Q: The target is the Lipid/polyisoprenoid-binding YceI-like domain-containing protein from Bacteria.
Target sequence: MKSFFLVSLFFSFVLGANYKINESKVTYYGNHYLHKWEGSSSNIKGGVSFNKFNGKYQCSLTIPLNTFSSGNANRDSNMLIYCKAFDFPAIQFQSTSISLNQKSIDIEGSIDFAGIRRPLKTTAIINELSDEYFSIEGQFEISLSEFEIKRPSLMFVKIEDNMQIQYLIKGVINE
Starting binder, the first baseline: MIEELKDEIDELYDEADDMGGEMGEKLKVLLRMFMKYLEELEESGDDNEEELEEIRENLELVRDYIHGSFNPTF

Backbone model:
């Protein structure tokens, strides 16, 4: 009996792609005992790259703090002051793990915000995913005190420490 | 100035009570806290000019909230 064998040829029929982010929205939700507000930025810079040496995706994002708008210019200026934007003008994100599931993406990495680096985990819902583009959305929470951001008071009550973040990120193939 | 602030808190408390609902109840909680803080300052015997002015400024915010002109910078 001679045949063997098989040659198990493990072909990767799907090569990874690089994407450039071309549309985005990140929204924060602030909460106080008597008052709620939100602000958003549509100016996420960065992309998603495929590392051919380890077969994994990597994501690097930058959000300038001065691109957030809440519809109130004084609020936006105070946000920059409280978030120390003079010294740390942008939020930086760098992934450490991106895992695709059938309809979701598990994303792990680190966020640099207001001079403090913290781990971040989020699970994004896949709206669209093809060779040419993607659209994902998700949410996570941050703690202002973990970034050493002073919580302003209004009527002697501090704003809530936990802040919900929602994101929608779209990208197109960049070779 | 303390008695004027107490009178203003009492007035706003009545307005919040007339407003009713969840928000009226929340405002009454805040106004009771303002009264308690003001009474503590009165009993301290210290010069509390900055703290009293802070209470006055926050009572203006409560008034703005009740009257629909609240526009906070946070």
């Amino acid at each position: 009996m001679k045949s063997f064998f098989l040659v198990s040829l493990f072909f990767s029929f799907v090569l990874g792609a690089n994407y450039k982010i071309n549309e985005s929205k990140v929204t924060y939700y602030g909460n106080h005992y008597l008052h709620k507000w939100e602000g958003s930025s549509s100016n996420i810079k960065g992309g998603v790259s495929f590392n051919k040496f380890n077969g994994k995706y990597q994501c690097s994002l930058t959000i300038p703090l001065n691109t957030f708008s809440s519809g109130n210019a004084n609020r936006d200026s105070n946000m920059l002051i409280y978030c120390k934007a003079f010294d740390f003008p942008a939020i930086q994100f760098q992934s450490t793990s991106i895992s695709l599931n059938q309809k979701s993406i598990d994303i792990e990495g680190s966020i640099d915000f207001a001079g403090i680096r913290r781990p971040l985990k989020t699970t994004a819902i896949i709206n669209e995913l093809s060779d040419e583009y993607f659209s994902i959305e998700g949410q996570f929470e941050i703690s202002l005190s973990e970034f050493e951001i002073k919580r302003p008071s209004l009527m002697f009550v501090k704003i809530e420490d936990n802040m919900q973040i929602q994101y929608l990120i779209k990208g197109v193939i960049n070779e | 100035m303390i008695e004027e602030l107490k009178d203003e808190i009492d007035e706003l408390y009545d307005e919040a009570d007339d407003m009713g609902g969840e928000m009226g109840e929340k405002l009454k909680v805040l106004l009771r806290m303002f009264m308690k803080y003001l009474e503590e300052l009165e009993e301290s015997g210290d010069d509390n000019e900055e703290e009293l002015e802070e209470i006055r400024e926050n009572l203006e915010l409560v008034r703005d909230y009740i009257h629909g002109s609240f526009n906070p910078t946070f």
Every structure and binding effect discussed here is a computed prediction, not a laboratory measurement.
In the binder's C-terminal tail, Pro72 packs against the target's His35, while Thr73 hydrogen-bonds to the target's Asn78 through both backbone and side chain. Is the Pro72 to His, Thr73 to Tyr variant predicted to bind the target more strongly?

A: No, it appears comparable, so the baseline stays. In the model, His72 still rests on His35, and Tyr73 keeps the backbone bond to Asn78 and packs on it. Binder Asn71 loses its hydrogen bond to the target's Asn72. Perhaps the tail tolerates these changes because its main contacts survive.

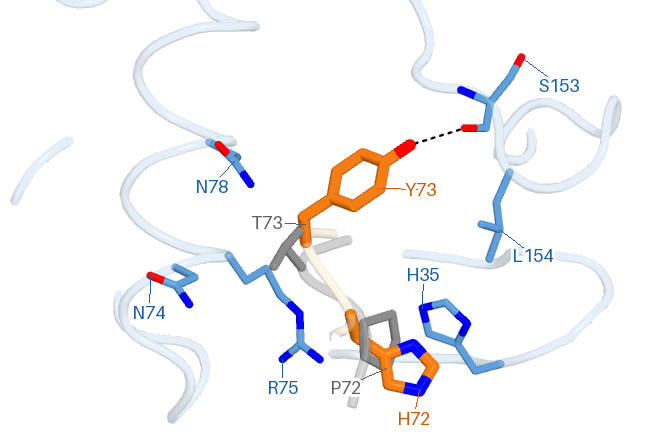
Pro72 to His and Thr73 to Tyr, with old side chains gray, new ones orange and the target's His35, Asn74, Arg75, Asn78, Ser153 and Leu154 blue. Each close-up shows one of several predicted models, with close polar atoms joined by dashes; the text counts only contacts that most of the models share.

Q: Next, Lys26 to Ile with Asn58 to Ser. Lys26, on the second helix, packs on the target's Tyr33 and Leu34 and hydrogen-bonds to the backbone of Tyr33. Asn58, on the third helix, packs on Met155 and Phe156 and bonds to the backbone of Met155. Do these substitutions push predicted affinity up or down?

A: Down, by a wide margin, and the baseline is unchanged. The model gives no reliable placement for the variant, so its new contacts can't be read. One likely factor is that isoleucine's side chain cannot form the hydrogen bond that lysine makes.

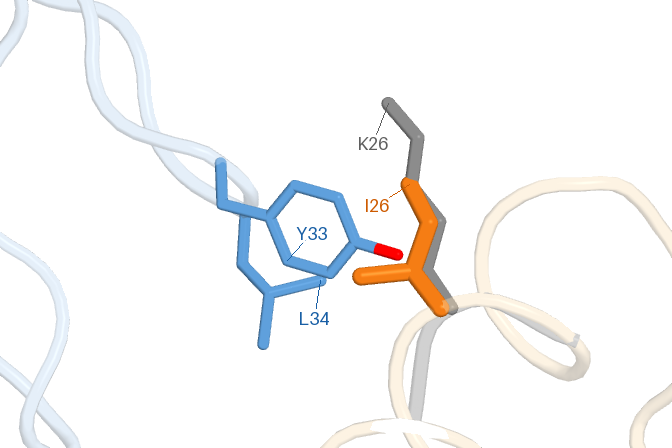
Lys26 to Ile, laid onto the earlier design's pose, beside the target's Tyr33 and Leu34.

Q: Leu30 sits on the second helix against the target's Tyr33, Leu34 and Met155; Glu54, on the third, lies against Phe156. After Leu30 to Met and Glu54 to Arg, is the binder predicted to bind more or less avidly?

A: Less avidly, it seems, so neither substitution is kept. The interface is not confidently modelled. Methionine is more flexible than leucine and arginine reverses glutamate's charge; either could contribute, and the pair can't be separated.

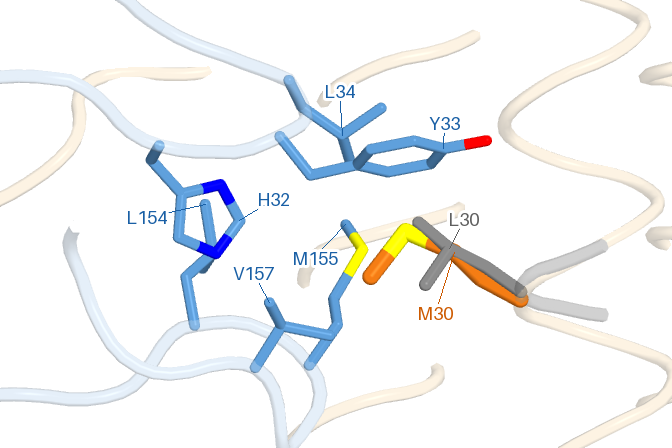
Leu30 to Met, near the target's His32, Tyr33, Leu34, Leu154, Met155 and Val157.

Q: Now Phe34 to Ala with Phe74 to Met. Phe34 packs on the target's Met155 and Phe156 from the second helix. Phe74, the last residue, packs on Asn78, Tyr82 and Pro152 and makes a backbone hydrogen bond to His35. Is this variant predicted to bind more strongly?

A: No, it appears to bind more weakly, and the baseline holds. No trustworthy new contacts emerge. Both substitutions remove an aromatic ring, and alanine is also much smaller, so lost packing is a plausible cause.

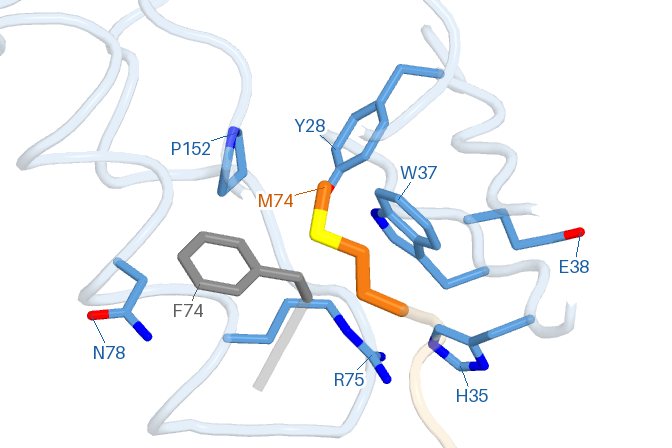
Phe74 to Met, laid onto the earlier design's pose, with the target's Tyr28, His35, Trp37, Glu38, Arg75, Asn78 and Pro152.

Q: Lys26 comes up again, still packed on the target's Tyr33 and Leu34 and bonded to Tyr33's backbone. This time it becomes Trp, while Pro72, against His35, becomes Leu. Which way does predicted affinity go?

A: Down, and far down; the baseline remains. The model can't settle how this variant sits. Tryptophan brings bulk but not lysine's charge or flexibility, which may suit this spot poorly, though Pro72 to Leu may share the blame.

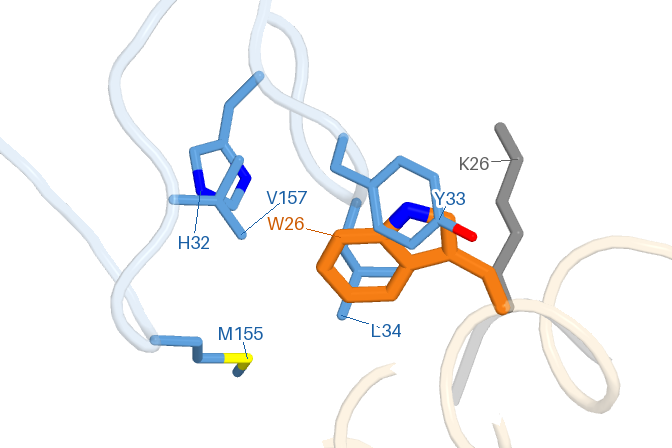
Lys26 to Trp, laid onto the earlier design's pose, with the target's His32, Tyr33, Leu34, Met155 and Val157.

Q: What about Asn58 to Phe and Asn71 to Leu? Asn58 packs on the target's Met155 and Phe156 and bonds to Met155's backbone; Asn71, in the tail, hydrogen-bonds to the target's Asn72. Would the variant be expected to bind more or less avidly?

A: Much less avidly, according to the prediction, so the baseline stands. Its contacts are too uncertain to describe. Both replacements swap a polar side chain for a greasy one that cannot hydrogen-bond, a likely handicap where both originals do.

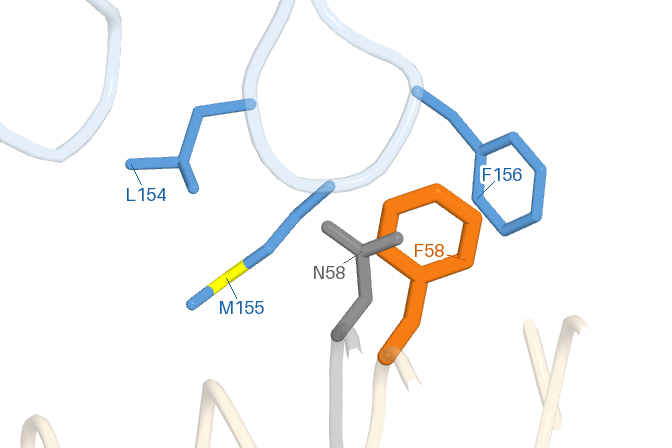
Asn58 to Phe, beside the target's Leu154, Met155 and Phe156.

Q: Two third-helix residues change next: Glu54, which lies on the target's Phe156, to Val, and Leu61, which packs on Met155, to Phe. Is the variant predicted to bind more strongly?

A: No, it appears to bind more weakly, and it is set aside. There is no dependable picture of the new interface. Phenylalanine may be too bulky at 61, but valine also removes the charge at 54, so the cause stays open.

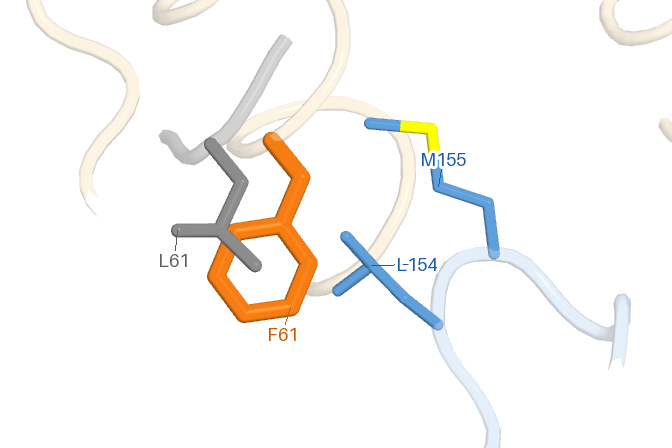
Leu61 to Phe, with the target's Leu154 and Met155.

Q: Suppose Lys26, with its packing on the target's Tyr33 and Leu34 and its bond to Tyr33's backbone, becomes Tyr, and Val62, which touches Met155 from the third helix, becomes Trp. Does predicted affinity rise or fall?

A: It falls sharply, leaving the baseline in place. The variant's pose is unresolved. Tyrosine can hydrogen-bond but lacks lysine's charge and flexibility, and tryptophan is far larger than valine; crowding is one possible explanation.

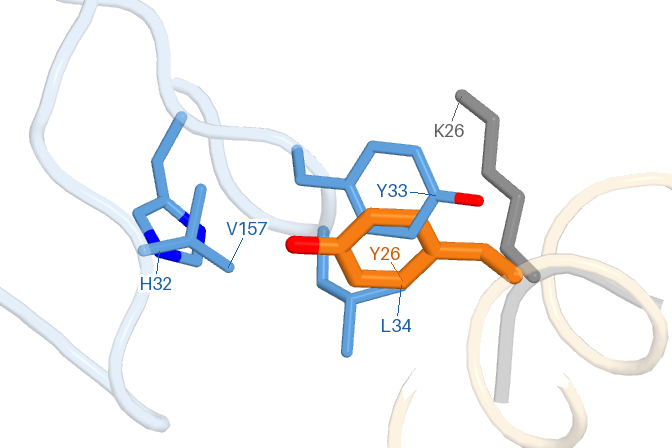
Lys26 to Tyr, laid onto the earlier design's pose, near the target's His32, Tyr33, Leu34 and Val157.

Q: A closer match at 26, then: Lys26 to Arg, together with Leu27 to Lys. Lys26 has the same contacts with Tyr33 and Leu34, and its neighbor Leu27 packs on the target's Leu34. Is binding predicted to become more or less avid?

A: Less avid, it seems, so the baseline keeps both original residues. The modelled contacts are not reliable. Arginine preserves the positive charge at 26, whereas Leu27 to Lys puts a charge where a greasy side chain met Leu34, which may be costly.

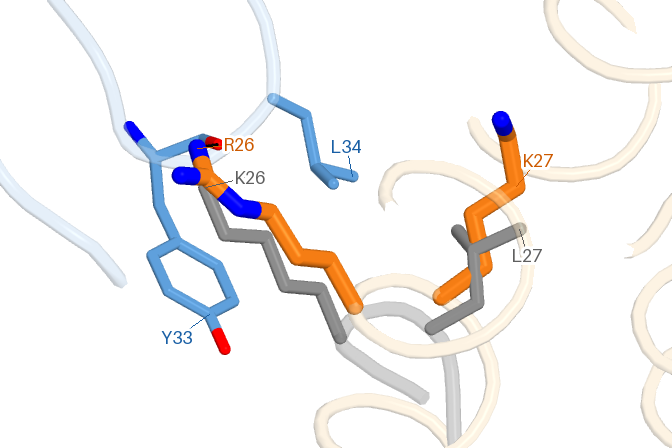
Lys26 to Arg and Leu27 to Lys, beside the target's Tyr33 and Leu34.

Q: Lys26 to Ser now, with Phe74 to Asp. Lys26 contacts the target's Tyr33 and Leu34; Phe74 packs on Asn78, Tyr82 and Pro152 and bonds to His35 through its backbone. Is this variant predicted to bind more strongly?

A: No, it appears to bind far more weakly, and nothing is carried forward. The model finds no clear arrangement. Serine is much shorter than lysine, and aspartate replaces an aromatic ring with a negative charge, so both positions probably lose packing.

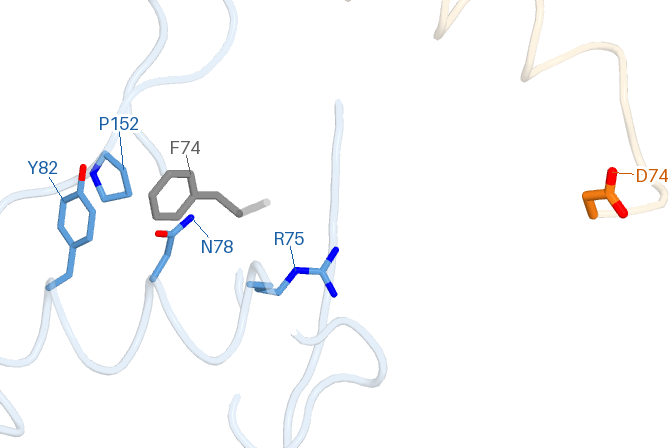
Phe74 to Asp, laid onto the earlier design's pose, with the target's Arg75, Asn78, Tyr82 and Pro152.

Q: Met23, on the second helix, packs on the target's Leu34, and Leu61, on the third, packs on Met155. Do Met23 to Gln and Leu61 to Glu push predicted affinity up or down?

A: Up, and the variant becomes the new baseline. Glu61 packs on the target's Leu154 and hydrogen-bonds to Met155's backbone, while Gln23 has only slight contact with Leu34. Asn58 gains a bond to Phe156's backbone and Tyr65 packs on Met155, though Thr73 loses its side-chain bond to Asn78. Glu61's new polar contact may help, but the pair is untested separately.

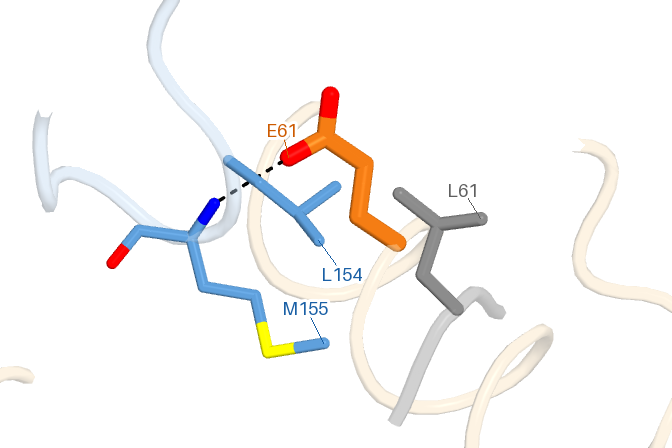
Leu61 to Glu, with the target's Leu154 and Met155.

Q: From that baseline, Leu27 to Ala and Phe34 to Tyr. Leu27 packs on the target's Leu34, and Phe34 on Met155 and Phe156. Is the variant predicted to bind more or less avidly?

A: Far less avidly, so the baseline keeps Leu27 and Phe34. No confident contacts are available. Alanine leaves less surface to cover Leu34, and tyrosine adds a polar hydroxyl to a greasy contact; either may matter.

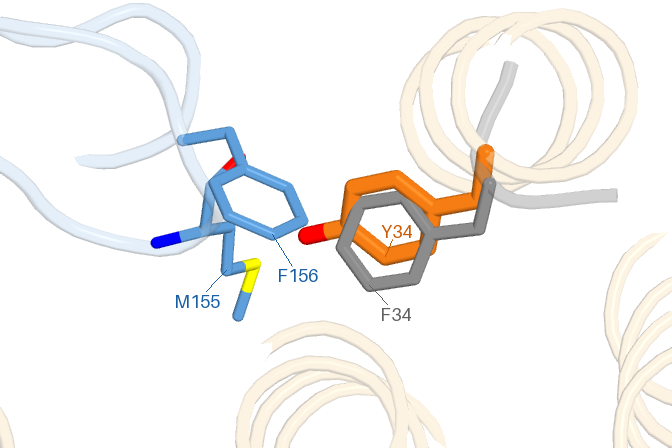
Phe34 to Tyr, beside the target's Met155 and Phe156.

Q: Tyr65, on the third helix, packs on the target's Leu34 and Met155 and bonds to Leu34's backbone. Thr73 now only grazes Asn74, Arg75 and Asn78. With Tyr65 to Trp and Thr73 to Pro, is stronger binding predicted?

A: Yes, it appears to bind more strongly, and both substitutions join the baseline. Trp65 gives up the hydrogen bond but packs on Leu34, His35, Leu154 and Met155; Pro73 makes a backbone bond to Asn78. Gln23 now bonds to Leu34's backbone, while Phe70 loses His35. Tryptophan's larger aromatic surface is a plausible contributor, though the gain is shared.

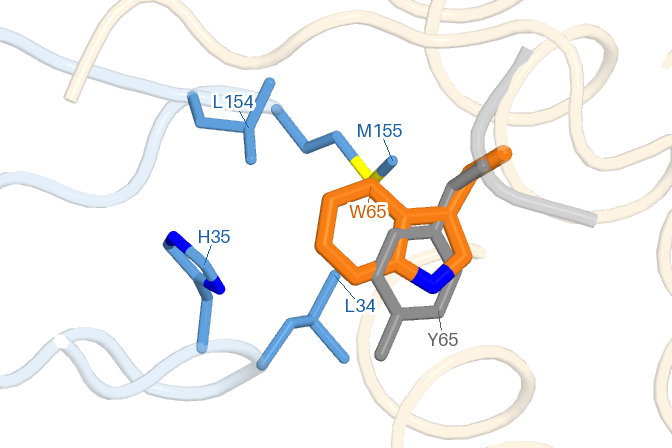
Tyr65 to Trp, with the target's Leu34, His35, Leu154 and Met155.

Q: Leu30 still packs on the target's Tyr33, Leu34 and Met155, and Pro72 on His35. Where does Leu30 to Arg with Pro72 to Gly send predicted affinity?

A: Down, by a large amount; the baseline is retained. Arg30 bonds to Met155's backbone and touches Tyr33 and Met155, but loses Leu34. Gly72 makes a backbone bond to Asn78 and loses His35. Placing a charge in a largely greasy patch may outweigh the added bond.

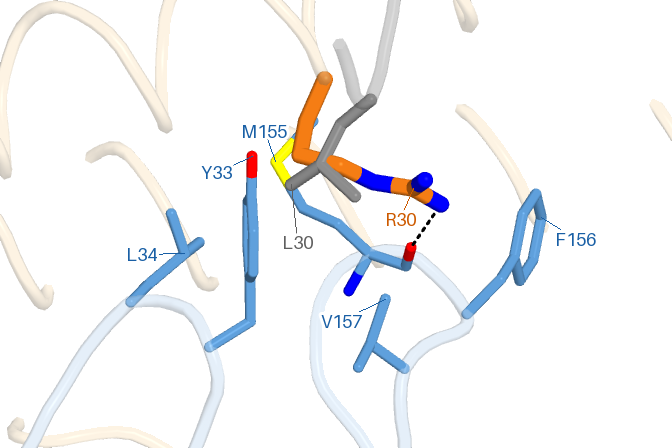
Leu30 to Arg, near the target's Tyr33, Leu34, Met155, Phe156 and Val157.

Q: Lys26 to Tyr returns, now with Asn58 to Gly. Lys26 keeps its contacts with the target's Tyr33 and Leu34; Asn58 packs on Met155 and Phe156 and bonds to both backbones. Is the result predicted to be more or less avid?

A: Much less avid, so the baseline is unchanged. The new pose is not trustworthy. Glycine has no side chain to supply Asn58's packing or hydrogen bonds, a likely loss, although the change at 26 may add to it.

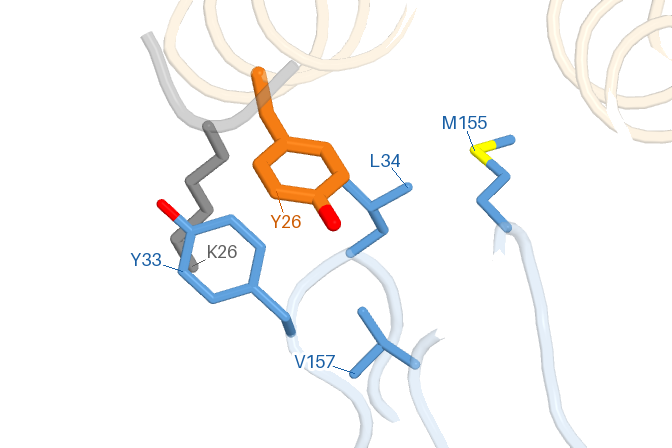
Lys26 to Tyr, with the target's Tyr33, Leu34, Met155 and Val157.

Q: Finally, Leu30 to Ile and Phe70 to Leu. Leu30 packs on the target's Tyr33, Leu34 and Met155, while Phe70, in the tail, packs on Leu154. Is this variant predicted to bind more strongly?

A: Yes, it appears to bind more strongly, and it becomes the baseline. Ile30 and Leu70 keep the same partners as their predecessors, and Glu61 loses its packing on Met155. The contacts don't explain the improvement, nor which substitution drives it.

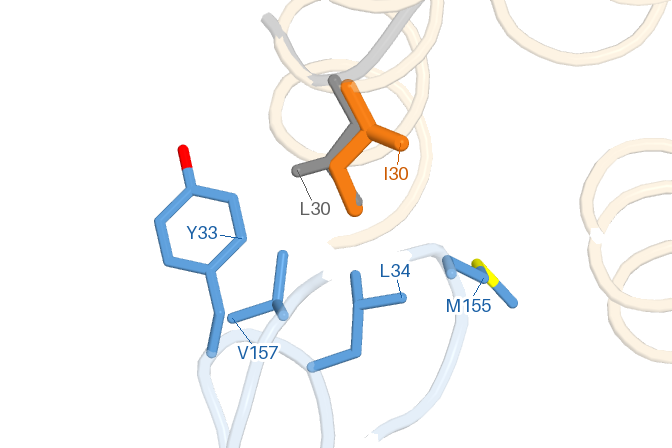
Leu30 to Ile, beside the target's Tyr33, Leu34, Met155 and Val157.

Q: Which design is best overall, and what does this target want from a binder?

A: This last variant is the overall best, with predicted binding far stronger than the start's.
Final sequence: MIEELKDEIDELYDEADDMGGEQGEKLKVILRMFMKYLEELEESGDDNEEELEEIRENLEEVRDWIHGSLNPPF

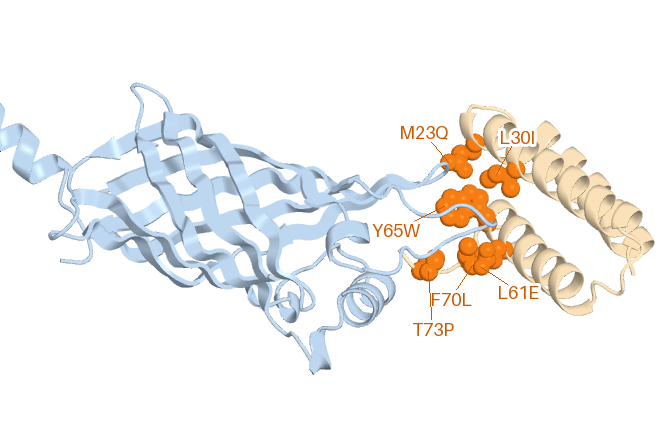
The whole final complex, with the target pale blue, the binder pale orange and the side chains that differ from the start shown as orange spheres.

The predictions favor a greasy core with polar bonds around it. On the second helix, keep Leu27 and Phe34 against the target's Leu34, Met155 and Phe156, and a compact greasy residue at 30: isoleucine is in the best design, while methionine and arginine appear in weaker ones. Keep Lys26, since every replacement tried coincides with weaker predicted binding, though always beside another substitution.

On the third helix, Asn58 both packs and hydrogen-bonds; serine, phenylalanine and glycine all accompany large predicted losses. Glu61 and Trp65 belong to improved designs, Glu61 offering a polar bond and Trp65 a broad aromatic surface. Glu54 and Val62 are best left alone on present evidence.

In the tail, Phe74 fills a pocket lined by the target's His32, His35, Trp37, Pro152, Leu154 and Ile159, so an aromatic ring looks preferable to methionine or aspartate. Positions 72 and 73 seem more tolerant: histidine and tyrosine together leave predicted binding unchanged, and Pro73 is in the best design. Avoid charges facing the greasy patch at 27 and 30, and avoid trimming the large side chains that cover it. Because the substitutions came in pairs, these remain leanings rather than proven rules.